The target was the enamine deaminase RidA (YjgF/YER057c/UK114 family) from Bacteroidota, with the sequence: MRKQFFLSVATLLSVASCVHAQSDKFSVQLINPPEVVQPNGYSQAAVIDLGVSKMVILSGQVPLNVKGELIGKDNFEQQAEQVFVNIQKMITAAGGKMSDIVKLSYFILDTKHLKTLRAVRDKYIDVQHPPASTLVQVSGLFRDDVLLEIEATAVINLPKH

The starting design was an 89-residue minibinder: MELEIYVSKSGDMAIIDLTTDEGNRLVLFIEKADENKYVAFFFVVKDGKGTPFKRIEVPKENLTAEELLKEALKIFEEHIEEAKKKFGI

A model of the two together, with the target as the first chain:
């Protein structure tokens, strides 16, 4: 009975110490850079420390400027431009470049805009090393006047000391 | 040094991204904020971190792509030395 109680206390302290040490070493930051529209009920990005690199997962970006105003009403090209600029602001705030993007997911209302989307995209991505890609047509986005949403994931190499 | 510049055909946004020889970056975004003004955001990227340095309101309307690029370059030139001092670059 006494020997089992001492082992239980030592085990609980060891588990608590391991949990605390692991939470201190692993960093996930949820960020909302003020240079993009402020979110409601979510974060704009998750930044995950991988050691020699960090992974950045962006919330889907929409064609809203910093004030939350729509850019490019009824204009797919202007909306796509604003979305890519929002992605670039987020990646820059995380310390990365657009060439650090490893995945783009596109959610568009109408595939008639694919040629325009690719023309805009090619101004912002590394066309020599293009990221992994998903594109789907959807029946709606969070607002009727939003024609596209793009989700990005990046992996950023950290400088050595 | 490497300089990358982008300006949208509509004159709604422009980007200036300067990479120093040491691998630090000075990045300006300028975008249409509403019908009456643009807003510029100046970042310094150093040590794997993007730090906002300045936010500047530009009370101009409906700039062409060329006019917006000229405005972006003016802002970039006006603030680059202050950014370099503040961040040790």
């Amino acid at each position: 009975m006494r020997k089992q109680f001492f082992l239980s206390v030592a085990t609980l302290l060891s588990v608590a110490s391991c949990v605390h040490a692991q939470s201190d070493k692993f960093s996930v930051q949820l960020i909302n850079p003020p240079e993009v529209v402020q979110p409601n009920g979510y974060s704009q990005a998750a930044v995950i420390d991988l050691g020699v690199s960090k992974m950045v997962i962006l919330s889907g970006q929409v064609p809203l400027n910093v004030k939350g105003e729509l850019i490019g009403k009824d204009n797919f090209e202007q909306q796509a431009e604003q979305v890519f600029v929002n992605i670039q602001k987020m990646i820059t705030a995380a310390g990365g470049k657009m060439s650090d993007i490893v995945k783009l997911s596109y959610f568009i209302l109408d595939t008639k805009h694919l040629k325009t989307l690719r023309a805009v995209r090619d101004k912002y991505i590394d066309v020599q090393h293009p990221p992994a890609s998903t594109l789907v047509q959807v029946s709606g986005l969070f607002r009727d006047d939003v024609l596209l949403e793009i989700e990005a994931t990046a992996v950023i190499n950290l400088p050595k000391h | 040094m490497e300089l990358e510049i982008y300006v949208s055909k509509s004159g709604d946004m422009a980007i200036i991204d300067l990479t120093t020889d040491e691998g630090n970056r000075l990045v300006l975004f300028i975008e249409k904020a509403d019908e009456n003004k643009y807003v510029a955001f100046f970042f310094v990227v150093k040590d794997g971190k993007g730090t906002p340095f300045k936010r500047i309101e530009v009370p101009k309307e409906n700039l062409t792509a060329e006019e917006l690029l000229k405005e972006a370059l003016k802002i970039f030139e006006e603030h680059i030395e202050e950014a370099k001092k503040k961040f040790g670059i």

The binder laid its β-sheet across a helical stretch of the target running from Q78 to A94. Around it lay target loops bearing E35, N65 to K67 and G95 to K97, along with K54 on a strand and K123 and Y124 on another helix. All structures, and all judgements of stronger, weaker or unchanged binding, were computed rather than measured. Each variant was made by swapping binder residues in the parent sequence, the best design up to that point.

## Position 41

With F to H at position 41, predicted affinity for the target decreased sharply. On the binder's fourth strand, F41 had rested against target E35 and V66, whereas histidine kept only E35. The smaller, more polar ring was probably a poor partner for the nonpolar valine, and the swap was discarded.

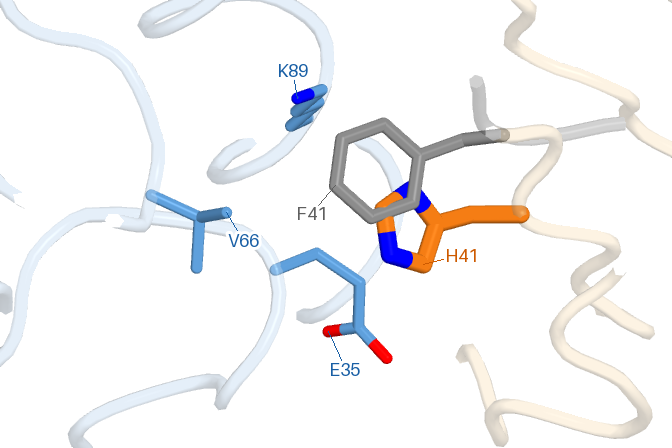
F to H at position 41, with the old side chain in gray, the new one in orange, and target E35, V66 and K89 in blue. Dashes in these pictures mark polar contacts in a single prediction; the text goes by what most predictions agree on, which may be fewer bonds.

## Positions 6 and 41

Introducing Y to K at position 6 and F to W at position 41 brought a decline in modelled binding. On the first strand, Y6 had hydrogen-bonded to target E81 and Y124 and lain against K123. Lysine still touched Y124 but bonded to Q88 instead. Tryptophan kept target E35 and exchanged V66 for P34. Either swap could have been responsible, and neither was kept.

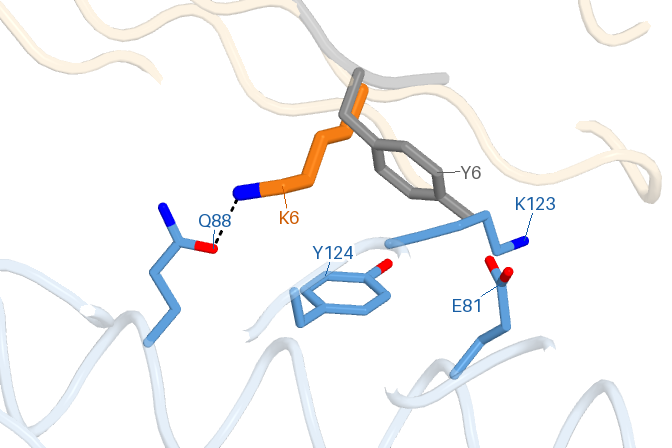
Y to K at position 6, near target E81, Q88, K123 and Y124.

## Position 31

The variant with E to Y at position 31 was predicted to gain affinity and became the parent sequence. On the third strand, E31 had formed a salt bridge with target K89 and hydrogen bonds with Q82 and the V66 backbone. Tyrosine instead lay against V85 and K89 and hydrogen-bonded to the lysine.

The binder also shifted, so that its E4 and D12 formed salt bridges with target K97 and K123, respectively, while its Y6 lost its hydrogen bonds. The gain may have reflected the ring's nonpolar packing, the new placement, or both.

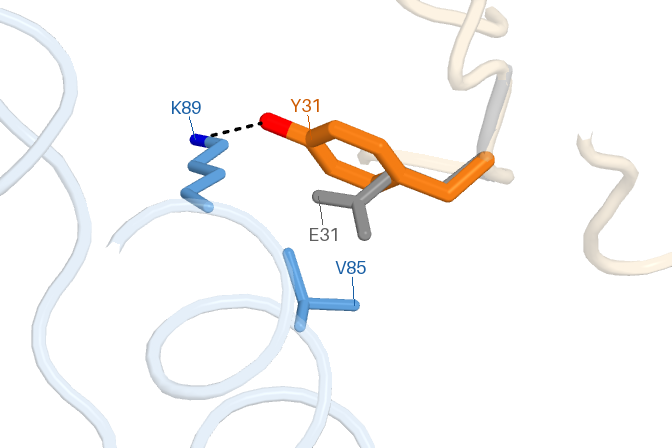
E to Y at position 31, near target V85 and K89, with the old binder superimposed on the new pose.

## Positions 31 and 79

Y to E at position 31, combined with H to F at position 79, seemed to help predicted binding, and both swaps were carried forward. The binder moved again, recovering the original bonds of E31 and losing the salt bridges from E4 and D12.

This variant differed from the starting design only at position 79, so the advantage over that design belonged to F79. Contacts did not explain it, since neither residue at this helical position engaged the target steadily. Phenylalanine may have improved the binder's internal packing.

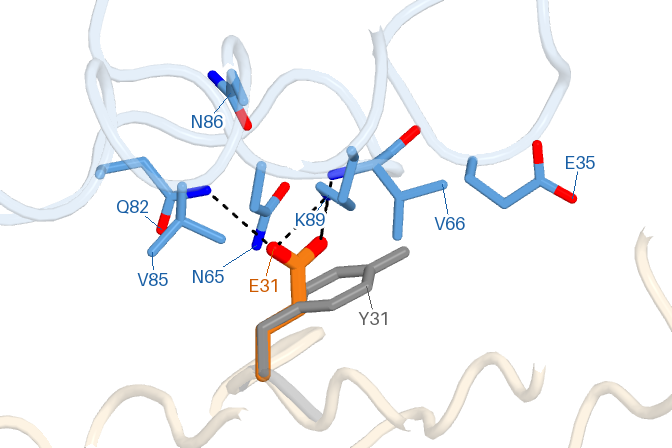
Y to E at position 31, near target N65, V66, Q82 and K89, with the old binder superimposed on the new pose.

## Positions 24 and 48

Put simply, N to D at position 24 and G to A at position 48 were expected to make the binder stick more tightly. In a binder loop, A48 preserved the backbone hydrogen bond to target K54 and added contact with L158, while neighbouring binder D47 settled against target P159. Position 24 made no lasting contact before or after. Covering the nonpolar leucine and proline was a plausible cause, although the swaps were not tested separately. Both entered the parent sequence.

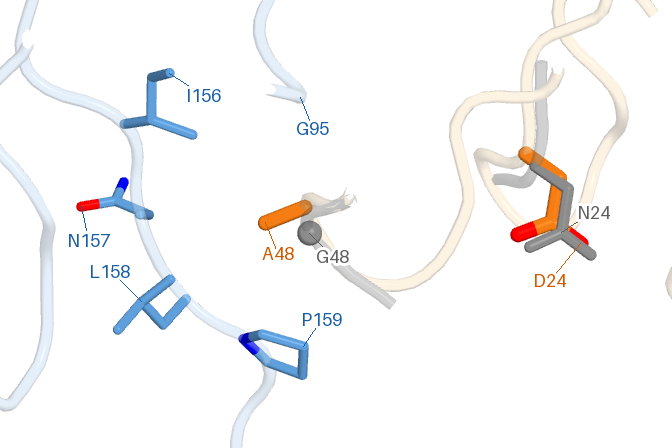
G to A at position 48 and N to D at position 24, shown with target G95 and I156 to P159.

## Position 43

Computed affinity decreased with F to H at position 43. On the fourth strand, F43 had covered target E35, T92 and A93. Histidine gained a hydrogen bond to E35 but lost A93, suggesting that the polar bond did not repay the lost nonpolar packing. F43 was retained.

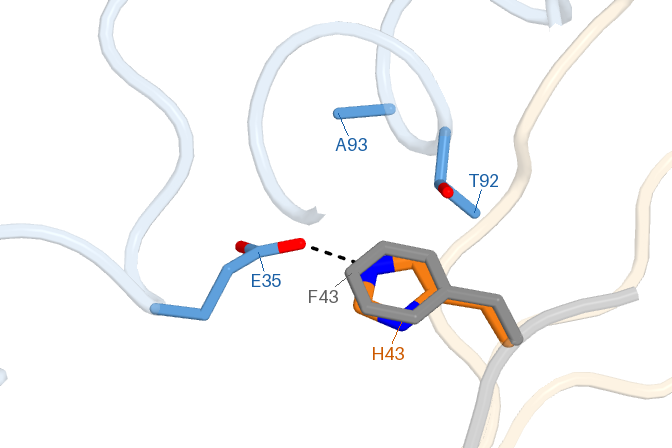
F to H at position 43, beside target E35, T92 and A93.

## Positions 33 and 50

Introducing A to G at position 33 and G to A at position 50 gave a steep decline in predicted binding. A33 had made a backbone hydrogen bond to target N65 and leaned on K67, both of which glycine only grazed. A50 gained contact with target A93, but binder A48 lost target L158. A looser third strand or a displaced loop could have been to blame, and both swaps were dropped.

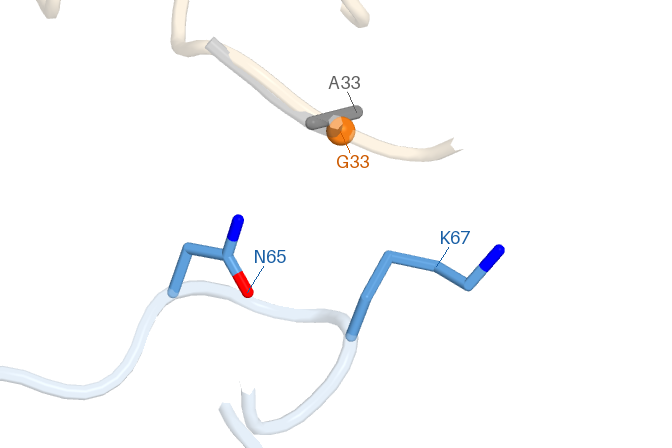
A to G at position 33, beside target N65 and K67.

## Positions 12 and 15

The variant with D to P at position 12 and I to L at position 15 was predicted to lose much of its affinity and was set aside. Proline gave up the contact D12 had made with target I71, and nearby binder S10 and M13 lost their packing against target Q78, E81 and Q82. Position 15 stayed marginal to the interface. Proline may have distorted its loop, though an effect of leucine could not be excluded.

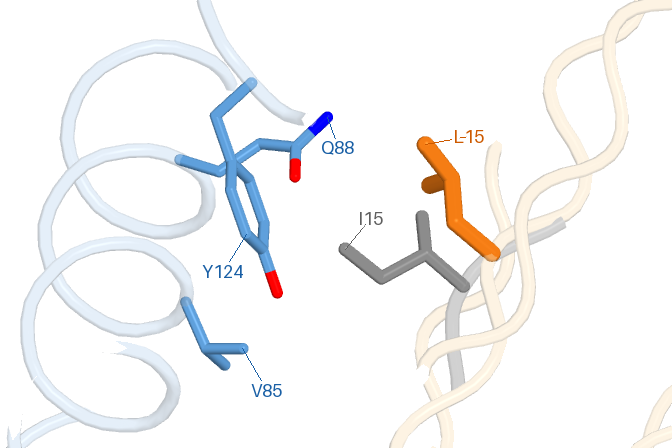
I to L at position 15, near target V85, Q88 and Y124.

## Position 37

K to R at position 37 seemed not to matter for modelled binding, and the parent sequence stood. Both residues placed a positive charge on the fourth strand close to target K67, so any repulsion presumably persisted.

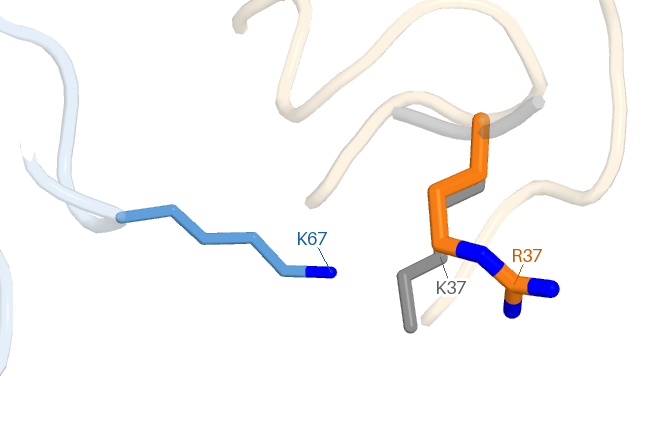
K to R at position 37, beside target K67.

## Positions 43 and 48

In short, F to Y at position 43 and A to W at position 48 were predicted to make the binder hold far less tightly. Tyrosine kept the packing of F43 and added a hydrogen bond to target E35. Tryptophan spread over target V52 to K54 and I156 to P159, bonding to the N157 backbone.

These richer contacts did not explain the decline, although binder D47 lost target P159 and binder R25 approached the like-charged target K97. The added bulk may have caused strain. Neither swap was kept.

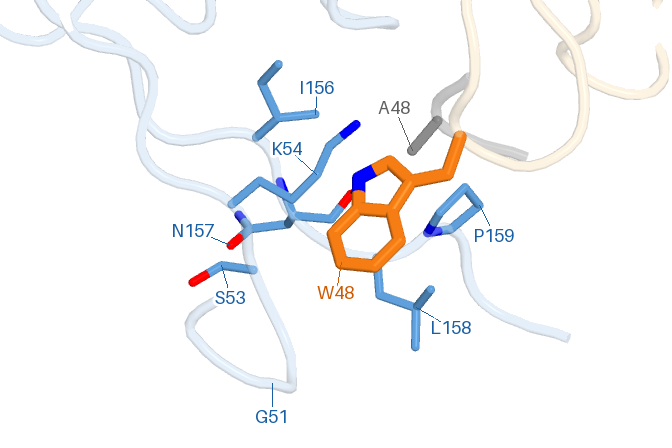
A to W at position 48, among target S53, K54 and I156 to P159.

## Positions 31 and 34

Predicted affinity fell greatly with E to H at position 31 and D to Y at position 34, and the pair was rejected. The two acidic residues had formed salt bridges with target K89 and K67, respectively. In a shifted pose, H31 merely touched target V85, and Y34 touched I71. Removing both charge pairs probably left the third strand poorly anchored.

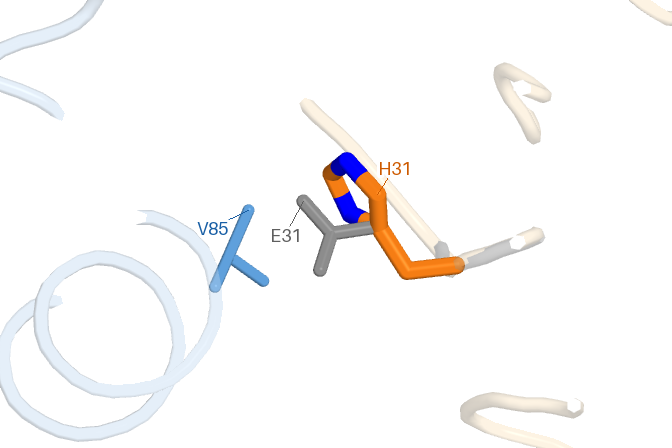
E to H at position 31, near target V85, with the old binder superimposed on the new pose.

## Position 49

Introducing K to N at position 49 produced no appreciable shift in computed binding, so lysine stayed. On the fifth strand, K49 had only brushed target G95, and asparagine was similarly peripheral to K54 and G95. There was apparently little interaction to lose.

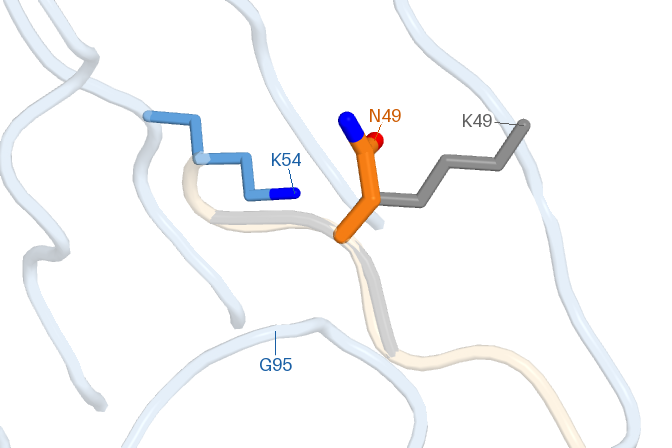
K to N at position 49, near target K54 and G95.

## Positions 10 and 29

The variant with S to Y at position 10 and F to E at position 29 was expected to lose a great deal of affinity. Y10 kept contact with target Q78 and added hydrogen bonds to N75 and E77, but binder D12 and M13 lost packing. On the third strand, F29 had spanned target Q88, K89 and T92, whereas glutamate kept only K89 and brought negative charge near E35. That charge plausibly suited the patch poorly, though its effect was not isolated. Both swaps were discarded.

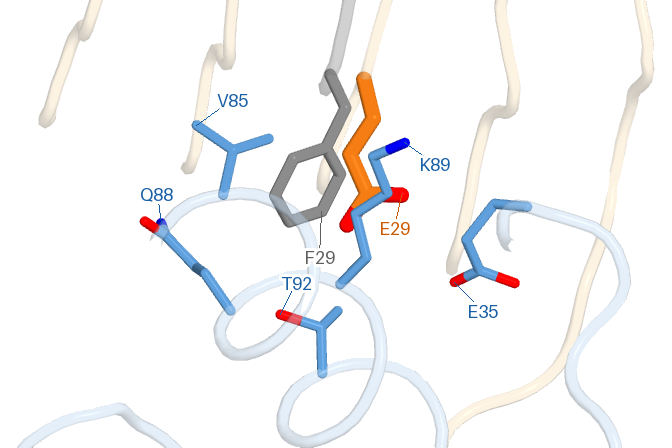
F to E at position 29, among target E35, V85, Q88, K89 and T92.

## Position 31 revisited

E to S at position 31 seemed to hurt predicted binding severely and was not adopted. Serine scarcely reached target K89 and made none of glutamate's bonds to V66, Q82 or K89. Binder K32 also lost its backbone bond to target N65. Read alongside the tyrosine and histidine variants, this suggested that position 31 needed a side chain long enough to bond with K89.

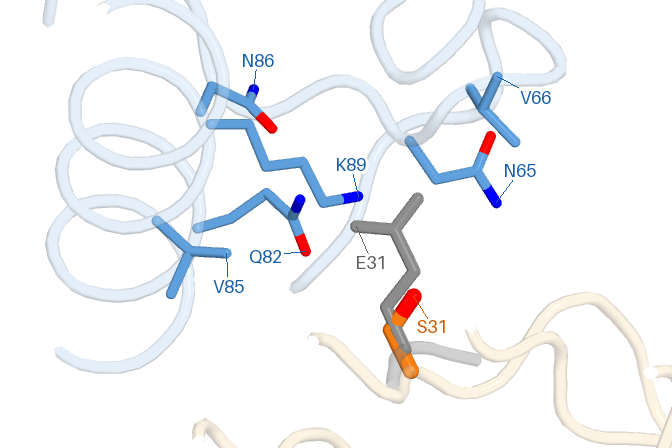
E to S at position 31, near target N65, V66, Q82 and K89.

## Positions 43 and 55

Put plainly, F to W at position 43 and R to Y at position 55 made the modelled binding much weaker, and neither was kept. Tryptophan met target E35, T92 and A93, as phenylalanine had. On the fifth strand, R55 had only skimmed target P34 and V66, and tyrosine made no stable contact. Binder D12 lost target I71, but the contacts did not account for so large a decline.

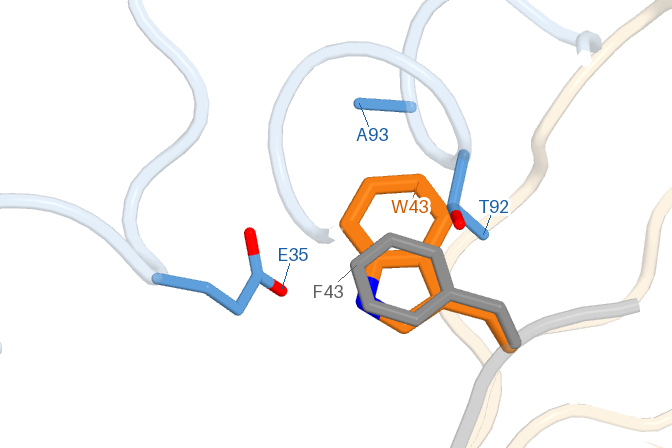
F to W at position 43, beside target E35, T92 and A93.

## The resulting design

The best design was the fifth variant, which carried N to D at position 24, G to A at position 48 and H to F at position 79. It had a confidently modelled interface and was predicted to bind far better than the start.

Its sequence was: MELEIYVSKSGDMAIIDLTTDEGDRLVLFIEKADENKYVAFFFVVKDAKGTPFKRIEVPKENLTAEELLKEALKIFEEFIEEAKKKFGI

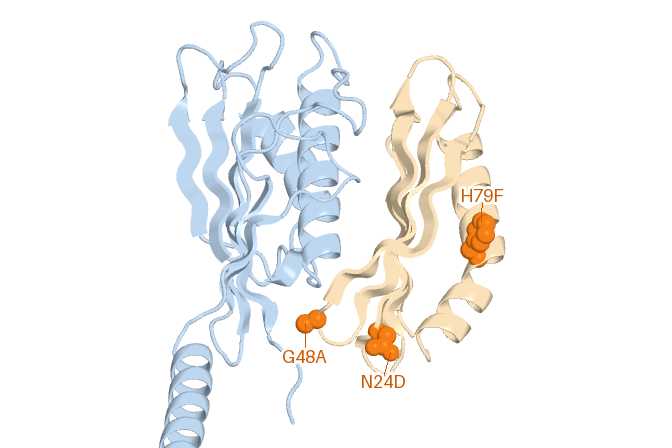
The final complex, with the target in pale blue, the binder in pale orange, and side chains differing from the start as orange spheres.

The predictions favored a sheet presenting phenylalanines at binder positions 29, 41 and 43 to the surface formed by target E35, V66, Q88, K89, T92 and A93. Beside these, position 31 did best with a long side chain bonding to target K89, either glutamate or tyrosine, although tyrosine was never tested with F79. At the margins, the best design paired binder Y6 with target E81 and Y124, D34 with target K67, and a small A48, introduced together with D24, with target L158. Away from the interface, phenylalanine was favored at position 79.

The predictions disfavored histidine at positions 41 and 43 and a short serine at 31. Less certainly, because the evidence came from paired swaps, they argued against larger rings at 41 and 43, charge at 6 and 29, bulk at 48, proline at 12 and glycine at 33.